# Refining a minibinder against a dTTP/UTP pyrophosphatase

The target, a dTTP/UTP pyrophosphatase from Eubacteriales: MTDFILASASPRRKELILNLPYSFRIETKETDEILDPDAMPEENVMAIARQKAAAVAQDNRDSLVVGCDTVVVYDSLILGKPKDAKDAGRMLRLLSGNTHRVYTGVSLILRSKKLSHSFFVCTEVSFKQLTEDEINRYVATEEPLDKAGAYGIQQYGSLFVEKIHGDYFNVVGLPINRLYTELQRTVRDYGLF

The starting minibinder, 63 residues long: GVNLDNPRRYERRFPPSEDMTDMELFLEFLAELGYVLGRVDAAYTVIQDDDGNYVVDIDVYER

The predicted pose of the binder on its target:
């Protein structure tokens, strides 16, 4: 029986992964998550997801380890977590009335087989035009301060989202449908029962 | 969303003496195939075979 590890402390990812027909335990290790400004967002999220999975897999050689990384991208700018409330307001003004992309990279590592498998998912998210009052009230909730792009789609930030094209759960933080498909294939192809 | 049922699938081996990361192997192979990351969706797998070669599989999905 293969042991499955989610290499993420994210509450949203921990909740979503419970929907899979595999029993995951949680283990994380610190990594240097350095974005390469010359690399595509897809490259960056897959590379960082792999770094997170590899760090945990090093001491868990017979476990299938899942690493993840999510970024918000607008006009070729990668928007991470805001530094403070002022930065959150800046990011929200950039996203206001525009369509941005949310990328998640996912990496599966099984060190005993020297196996790594990586993919990414991209979802387009369109914001309505935001007023300054809406931005200020939202920033005051502190909800945006720990979220890439200065918003979360599930709570107060849901009021800003006009439409999405793609996987909603990707915007939450884990593309669970795609992950399920890739896990089923990996389990089948490498005999991981 | 991409259609996960029918990817185009490719495989290449790289010698074990290559000083390349999994990402570098993927990007080199993807470019050799004539694809541009960001214009297609892709997944990749790297595994070592019994001879120590890196076997790189790429699944390419049309957007």
């Amino acid at each position: 029986m293969t042991d499955f590890i989610l290499a993420s402390a994210s509450p949203r990812r921990k909740e979503l992964i419970l929907n899979l027909p595999y029993s995951f335990r949680i283990e994380t290790k610190e990594t240097d998550e350095i974005l390469d400004p010359d690399a595509m967002p897809e490259e960056n999220v897959m590379a960082i997801a792999r770094q997170k999975a590899a760090a945990v897999a090093q001491d868990n050689r017979d476990s299938l380890v899942v690493g993840c990384d999510t970024v918000v991208v607008y006009d070729s700018l990668i928007l991470g977590k805001p530094k403070d409330a002022k930065d959150a307001g800046r990011m929200l003004r950039l996203l206001s009335g525009n369509t941005h992309r949310v990328y998640t990279g996912v990496s599966l590592i099984l060190r005993s087989k020297k196996l790594s498998h990586s993919f990414f998912v991209c979802t387009e998210v369109s914001f309505k035009q935001l007023t300054e009052d809406e931005i200020n009230r939202y920033v005051a909730t502190e909800e945006p301060l720990d979220k890439a792009g200065a918003y979360g789609i599930q709570q107060y930030g849901s009021l800003f989202v006009e439409k999405i094209h793609g996987d909603y759960f990707n915007v939450v933080g884990l593309p669970i449908n795609r992950l399920y498909t890739e896990l089923q294939r990996t389990v089948r192809d490498y005999g991981l029962f | 969303g991409v259609n996960l049922d029918n990817p185009r699938r490719y495989e290449r081996r790289f010698p074990p003496s290559e000083d390349m990361t999994d990402m570098e192997l993927f990007l080199e192979f993807l470019a050799e195939l004539g694809y541009v990351l960001g214009r297609v969706d892709a997944a990749y797998t790297v595994i070592q075979d019994d001879d120590g070669n890196y076997v790189v599989d790429i699944d390419v999905y049309e957007r």

The site centres on a target strand, K114 to F120, which pairs with the binder's second strand through backbone hydrogen bonds. On one side, the binder's first helix meets the target helix carrying E43, M46 and R50. On the other lies a helical stretch of the target that includes R178, R185 and Y190.

All structures and outcomes here are computational predictions, untested by experiment. Each variant makes substitutions in the running best binder and is compared with it.

## 1. D49E

Binder D49, on the second strand, has no steady contact with the target. Lengthening it to glutamate is expected to help, and D49E enters the running best. E49 makes no steady contact either, so the contacts do not explain the gain.

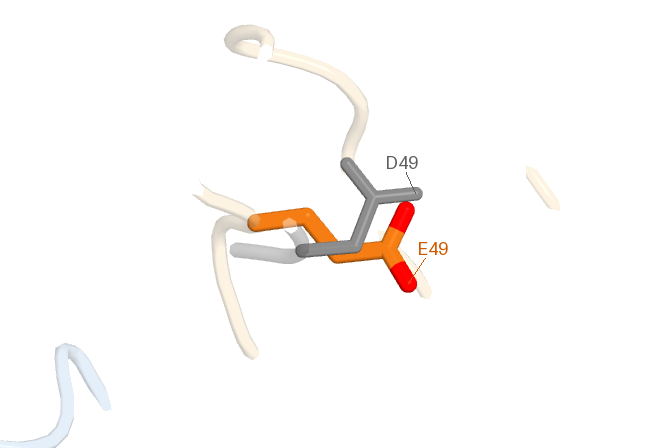
D49E, with the old side chain in gray and the new in orange; target residues, blue in other close-ups, are too distant to be drawn. Only one of the repeated predictions is pictured each time, with dashes for its possible hydrogen bonds; only those that persist from model to model count as bonds in the text.

## 2. I47M

Binder I47, also on the second strand, rests against target L115 and Y190. Methionine is expected to make little difference and is not kept. It touches the same pair, suggesting that a flexible hydrophobic chain serves this patch about as well as a branched one.

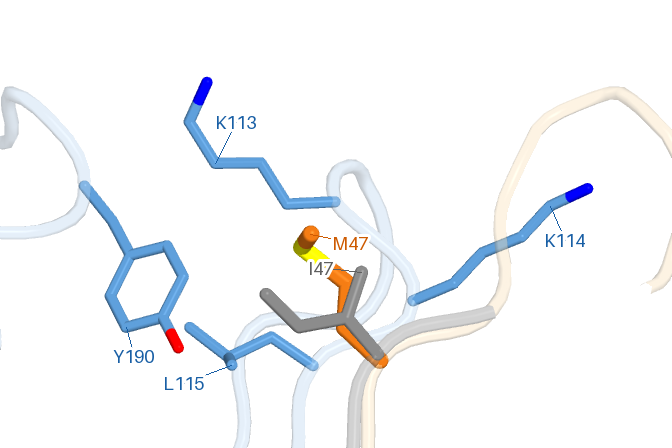
I47M beside target K113, K114, L115 and Y190.

## 3. D41E

Near the start of the second strand, binder D41 grazes target F120. The change to glutamate is expected to hurt, so D41 stays.

E41 lies more fully against F120, while binder R63 comes close to target R101. A carboxylate pressed onto an aromatic ring and two neighbouring positive charges are both plausible costs.

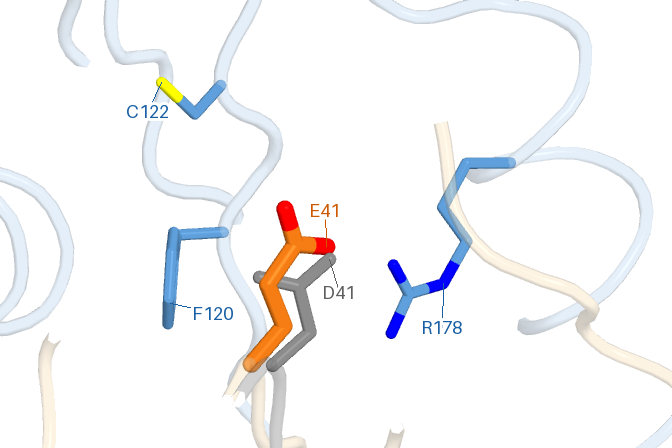
D41E with target F120, C122 and R178.

## 4. R9Q and L37I

Binder R9, on the first strand, sits near the like charges of target R185 and R188. Binder L37, in a loop, contacts target E42 and F120. Together the substitutions are expected to be neutral, and neither is kept.

Q9 has no steady contact, and I37 lies against target M40, E42 and E43. Any relief from repulsion may be offset by the altered packing, or both effects may be small.

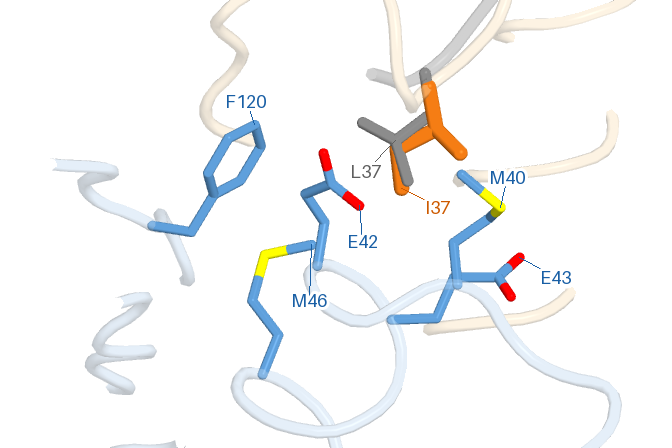
L37I among target M40, E42, E43, M46 and F120.

## 5. I47V

This substitution trims one carbon from binder I47, the partner of target L115 and Y190. No real change is expected, and the running best stands. Valine still reaches both residues, so the extra carbon appears dispensable.

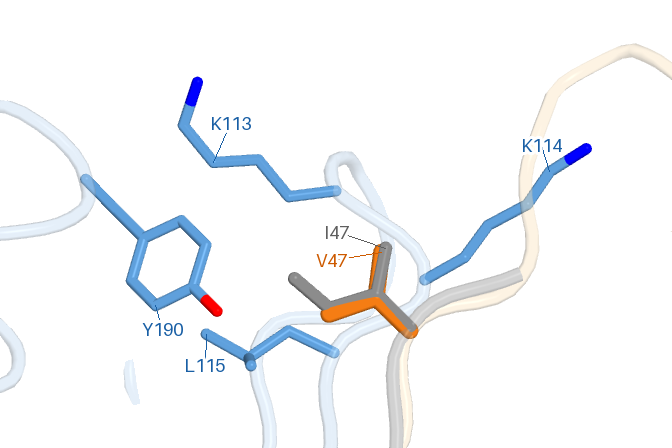
I47V next to target L115 and Y190.

## 6. A42V and I47V

Binder A42, on the second strand, only brushes target F119, F120 and R178, while binder I47 sits against target L115 and Y190. Valine at both positions is expected to help, and both substitutions are carried forward.

V42 settles onto F120 and forms a backbone hydrogen bond with R178, while V47 keeps its partners. Binder L37 loses its packing with target F120, as does binder A43 with target F119. Since I47V alone is neutral, the gain points to A42V, at least alongside V47. Valine suits a strand and offers the aromatic ring more nonpolar surface, which may explain it.

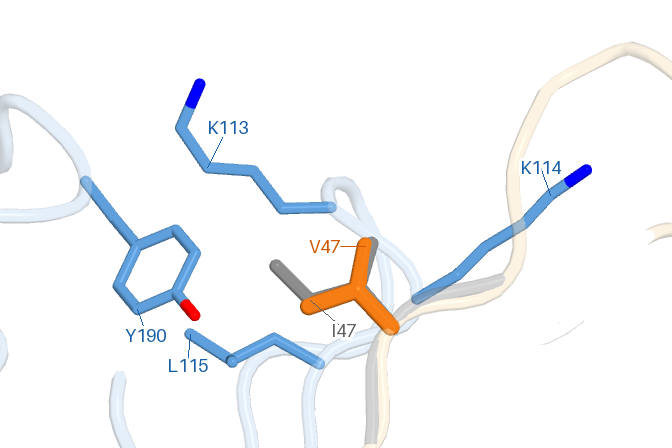
I47V, made together with A42V, near target L115 and Y190.

## 7. D22S and V47A

Binder D22, in the first helix, lies against target R50, forms a salt bridge with it and hydrogen-bonds to target S116. Binder V47 covers target L115 and Y190. Shrinking both is expected to hurt badly, and the variant is dropped.

S22 retains only a glancing contact with R50, and A47 merely skims target K114. A polar anchor and a hydrophobic contact vanish together, so this variant cannot apportion the damage.

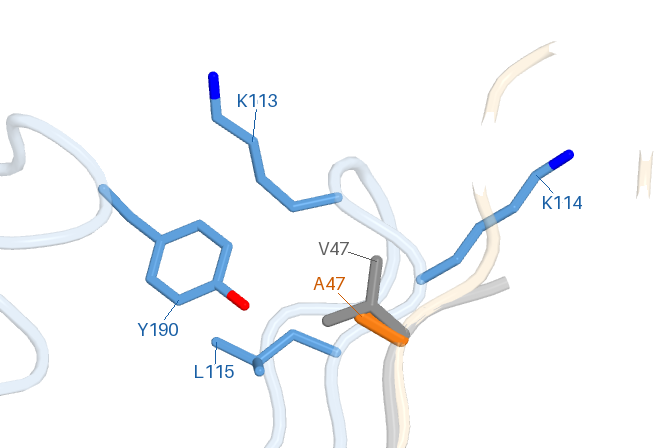
V47A, made together with D22S, beside target K114, L115 and Y190.

## 8. Q48E and R63E

Binder Q48, on the second strand, touches target K114 and pairs with it backbone to backbone. The binder's last residue, R63, lightly contacts target F120. Two glutamates are expected neither to help nor to hurt, and are not adopted.

E48 keeps both interactions, while E63 has no steady partner. Elsewhere, binder P7 meets target R185, binder R9 forms a salt bridge with target D189, and binder L37 regains target F120. Additional contacts evidently need not mean a better design.

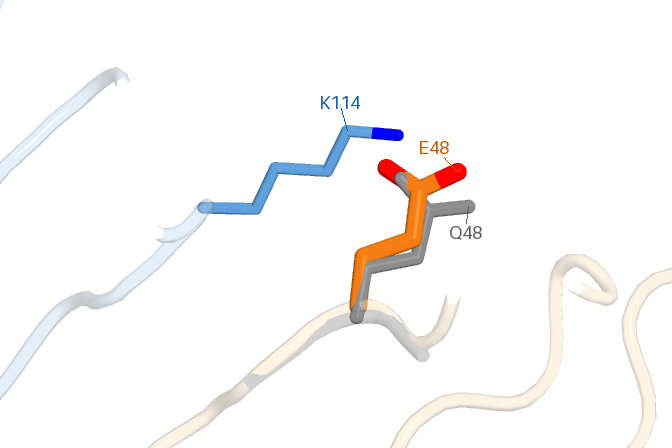
Q48E, made together with R63E, beside target K114.

## 9. Q48E

Here binder Q48, the strand partner of target K114, changes alone. The expected effect is again negligible, so Q48 remains. E48 preserves the packing and backbone hydrogen bond but gains no salt bridge with the lysine. The pairing relies on main-chain atoms, which probably explains the tolerance.

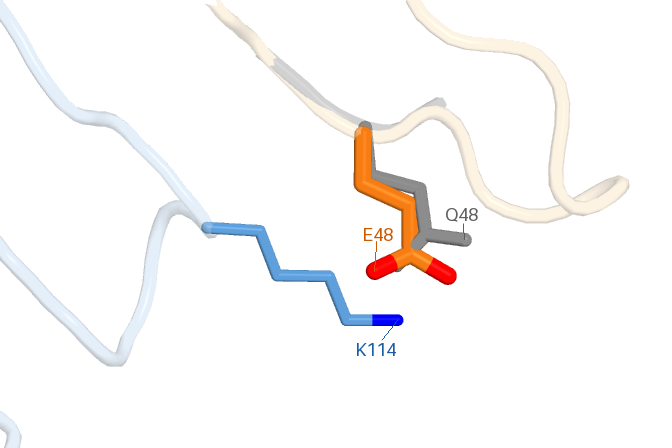
Q48E alone, with target K114.

## 10. V42M

Binder V42 leans on target F120 and has a backbone hydrogen bond with target R178. Methionine is expected to do about equally well, leaving the running best unchanged. M42 holds both interactions and also reaches target M46. Covering F120 may be what matters, and either side chain can do that.

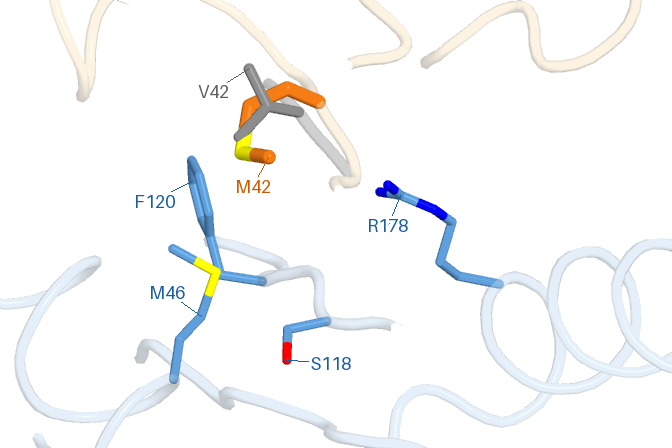
V42M among target M46, S118, F120 and R178.

## 11. R63I

Binder R63, in faint contact with target F120, becomes isoleucine. Neither benefit nor harm is expected, and arginine stays. I63 finds no steady contact, although binder D41 gains a salt bridge with target R178. With glutamate also tolerated in variant 8, this terminal side chain seems to contribute little.

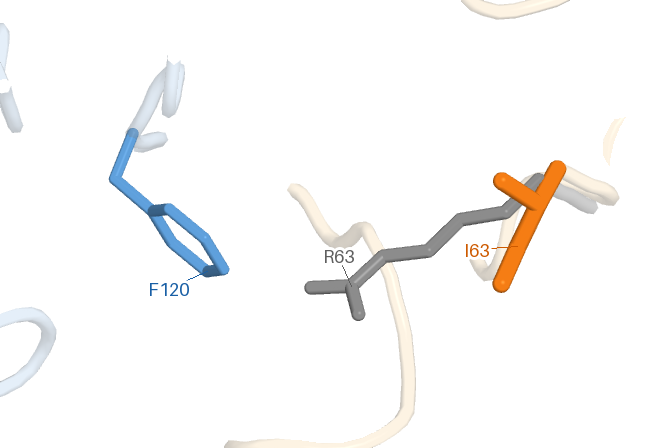
R63I with target F120.

## 12. D5Y and D41Y

Binder D5, in a loop, just reaches target R185, and binder D41 grazes target F120. A pair of tyrosines is expected to hurt severely, and both aspartates are retained.

Y5 has no steady contact, while Y41 lies on target F120 and C122. Binder Y61 loses its packing with target R178 and its hydrogen bond to target E182, and binder R63 approaches the like charge of target R101. That approach also accompanies D41E, hinting that larger residues at 41 disturb the surroundings, though D5Y may share the blame.

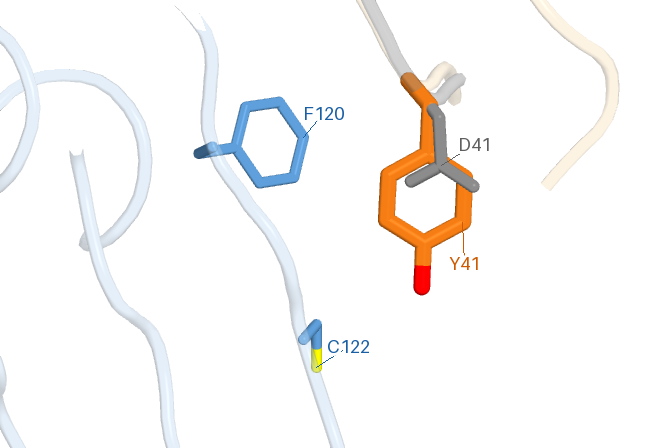
D41Y with target F120 and C122.

## 13. V47E

This substitution puts a charge at binder V47, which sits on target L115 and Y190. It is expected to hurt greatly and is discarded. The binder can no longer be placed with confidence, so no new contacts can be read. The likely problem is the cost of stripping water from a carboxylate against a largely nonpolar patch.

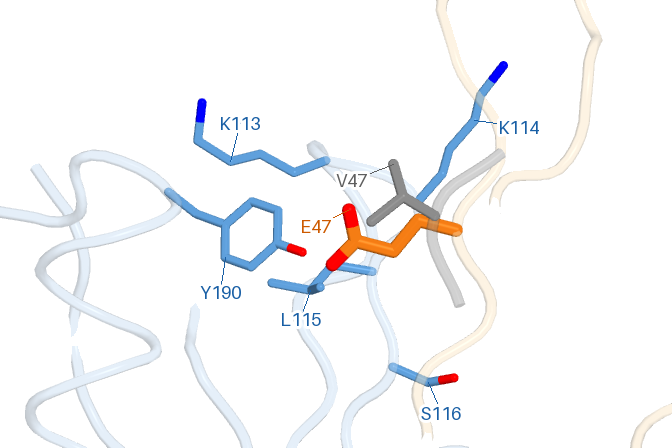
V47E laid onto the earlier design's pose, near target L115, S116 and Y190.

## 14. L4D and R9Q

Binder L4, in the opening loop, nestles against target R178 and T181 and makes a backbone hydrogen bond with target R185. Binder R9 lies near target R185 and R188. The combination is expected to hurt a great deal and is not kept.

The modelled placement becomes unreliable. R9Q is tolerated alongside L37I in variant 4, which casts suspicion on L4D without isolating it. Despite the nearby arginines, leucine's nonpolar bulk may be worth more here than a complementary charge.

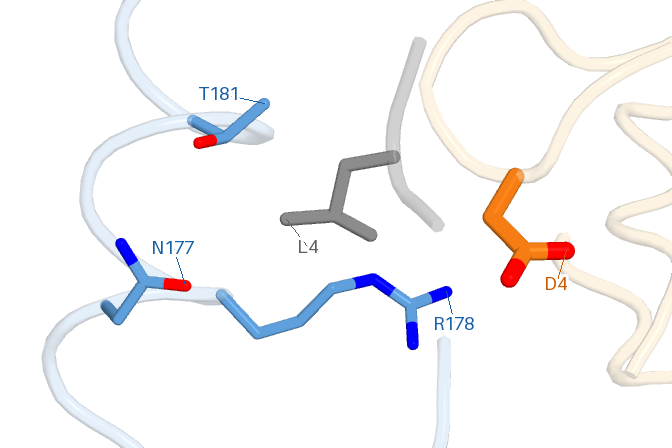
L4D overlaid on the earlier design's pose, with target N177, R178 and T181.

## 15. V47A

Binder V47, against target L115 and Y190, is now shortened on its own. Alanine is expected to hurt, so valine stays.

A47 makes only marginal contact with target K114, L115 and Y190, and is probably too small to cover the patch. The loss is milder than in variant 7, implying that D22S adds damage there.

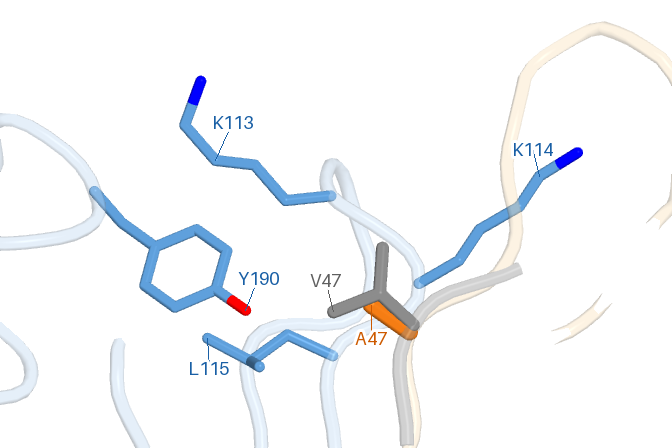
V47A alone, beside target K114, L115 and Y190.

## 16. D57V

On the third strand, binder D57 lightly touches target Y190. Valine here is expected to help, and D57V joins the running best.

V57 still only grazes Y190, but binder R9 gains a salt bridge with target D189. That bridge also appears in the neutral variant 8, so it may not be the whole explanation. Valine might also steady the strand or remove an unfavourable charge beside the hydrophobic patch.

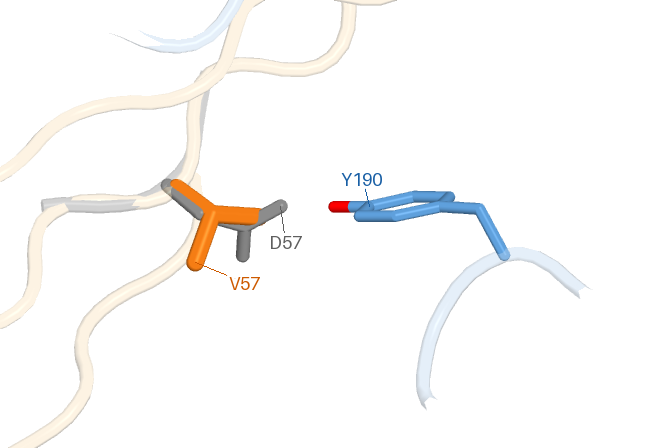
D57V near target Y190.

## 17. S17D and G38S

Both positions lie in binder loops: S17 has no steady contact, and G38 skims target M40 and E42. The pair is expected to leave things much as they are and is not carried forward. D17 also lacks a partner, while S38 rests on M40, a contact that may be too peripheral to matter.

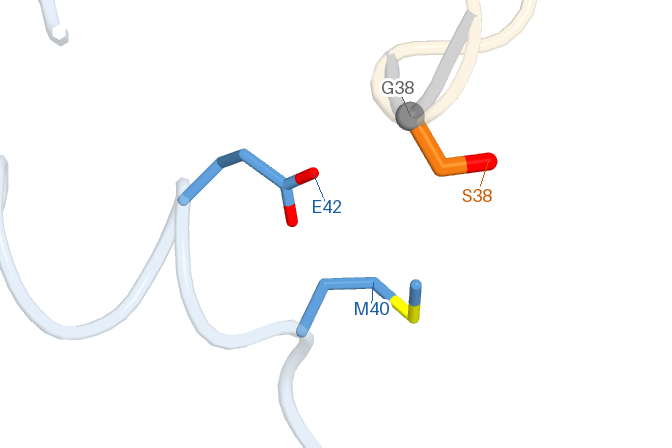
G38S with target M40 and E42.

## 18. R9D

Binder R9 sits near the positive target R185 while forming a salt bridge with target D189. Reversing its charge is expected to hurt sharply, so R9 stays.

No dependable pose emerges. Aspartate might attract R185, but it gives up the bridge and could repel D189. Since uncharged glutamine is tolerated in variant 4, on an earlier background, the negative charge may matter more than the loss of arginine.

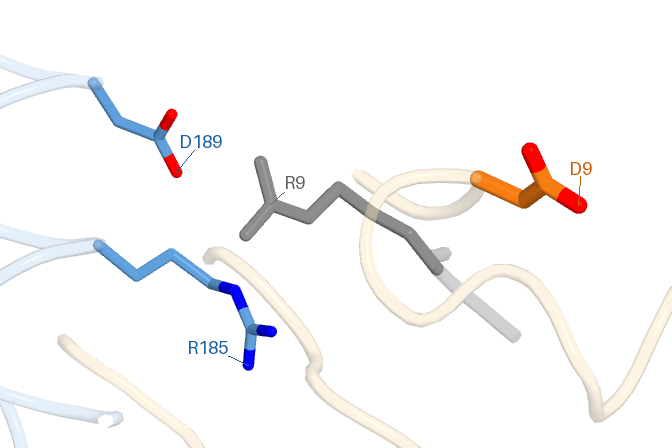
R9D placed on the earlier design's pose, with target R185 and D189.

## The resulting design

The overall best is variant 16, carrying A42V, I47V, D49E and D57V: GVNLDNPRRYERRFPPSEDMTDMELFLEFLAELGYVLGRVDVAYTVVQEDDGNYVVVIDVYER

It is predicted to be far better than the starting design, and its interface is modelled with confidence.

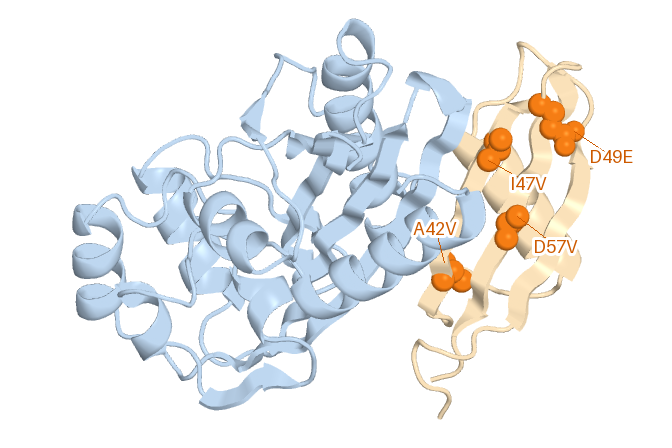
The final complex, with the target in pale blue, the binder in pale orange and side chains that differ from the start as orange spheres.

## What this target wants from a binder

The predictions favor a binder strand whose residues 44, 46 and 48 pair with the backbone of target S118, S116 and K114, with hydrophobic side chains near both ends. Binder position 42 suits valine or methionine against target F120. Position 47 suits valine, isoleucine or methionine against target L115 and Y190.

On one flank, the favored design keeps an acidic binder D22 for target R50 and S116, while the nonpolar binder M23, F26, L27 and L37 cover the target helix around E43 and M46. On the other, binder L4 and Y61 lie against target R178, and binder R9 bridges to target D189. Several of these roles rest on modelled contacts alone. Binder V57 and E49 are also favored, despite little or no direct contact.

The predictions argue against alanine or glutamate at binder position 47, aspartate at 9 and glutamate at 41. Evidence from paired substitutions also cautions against serine at 22 and, less directly, aspartate at 4 and tyrosines at 5 and 41.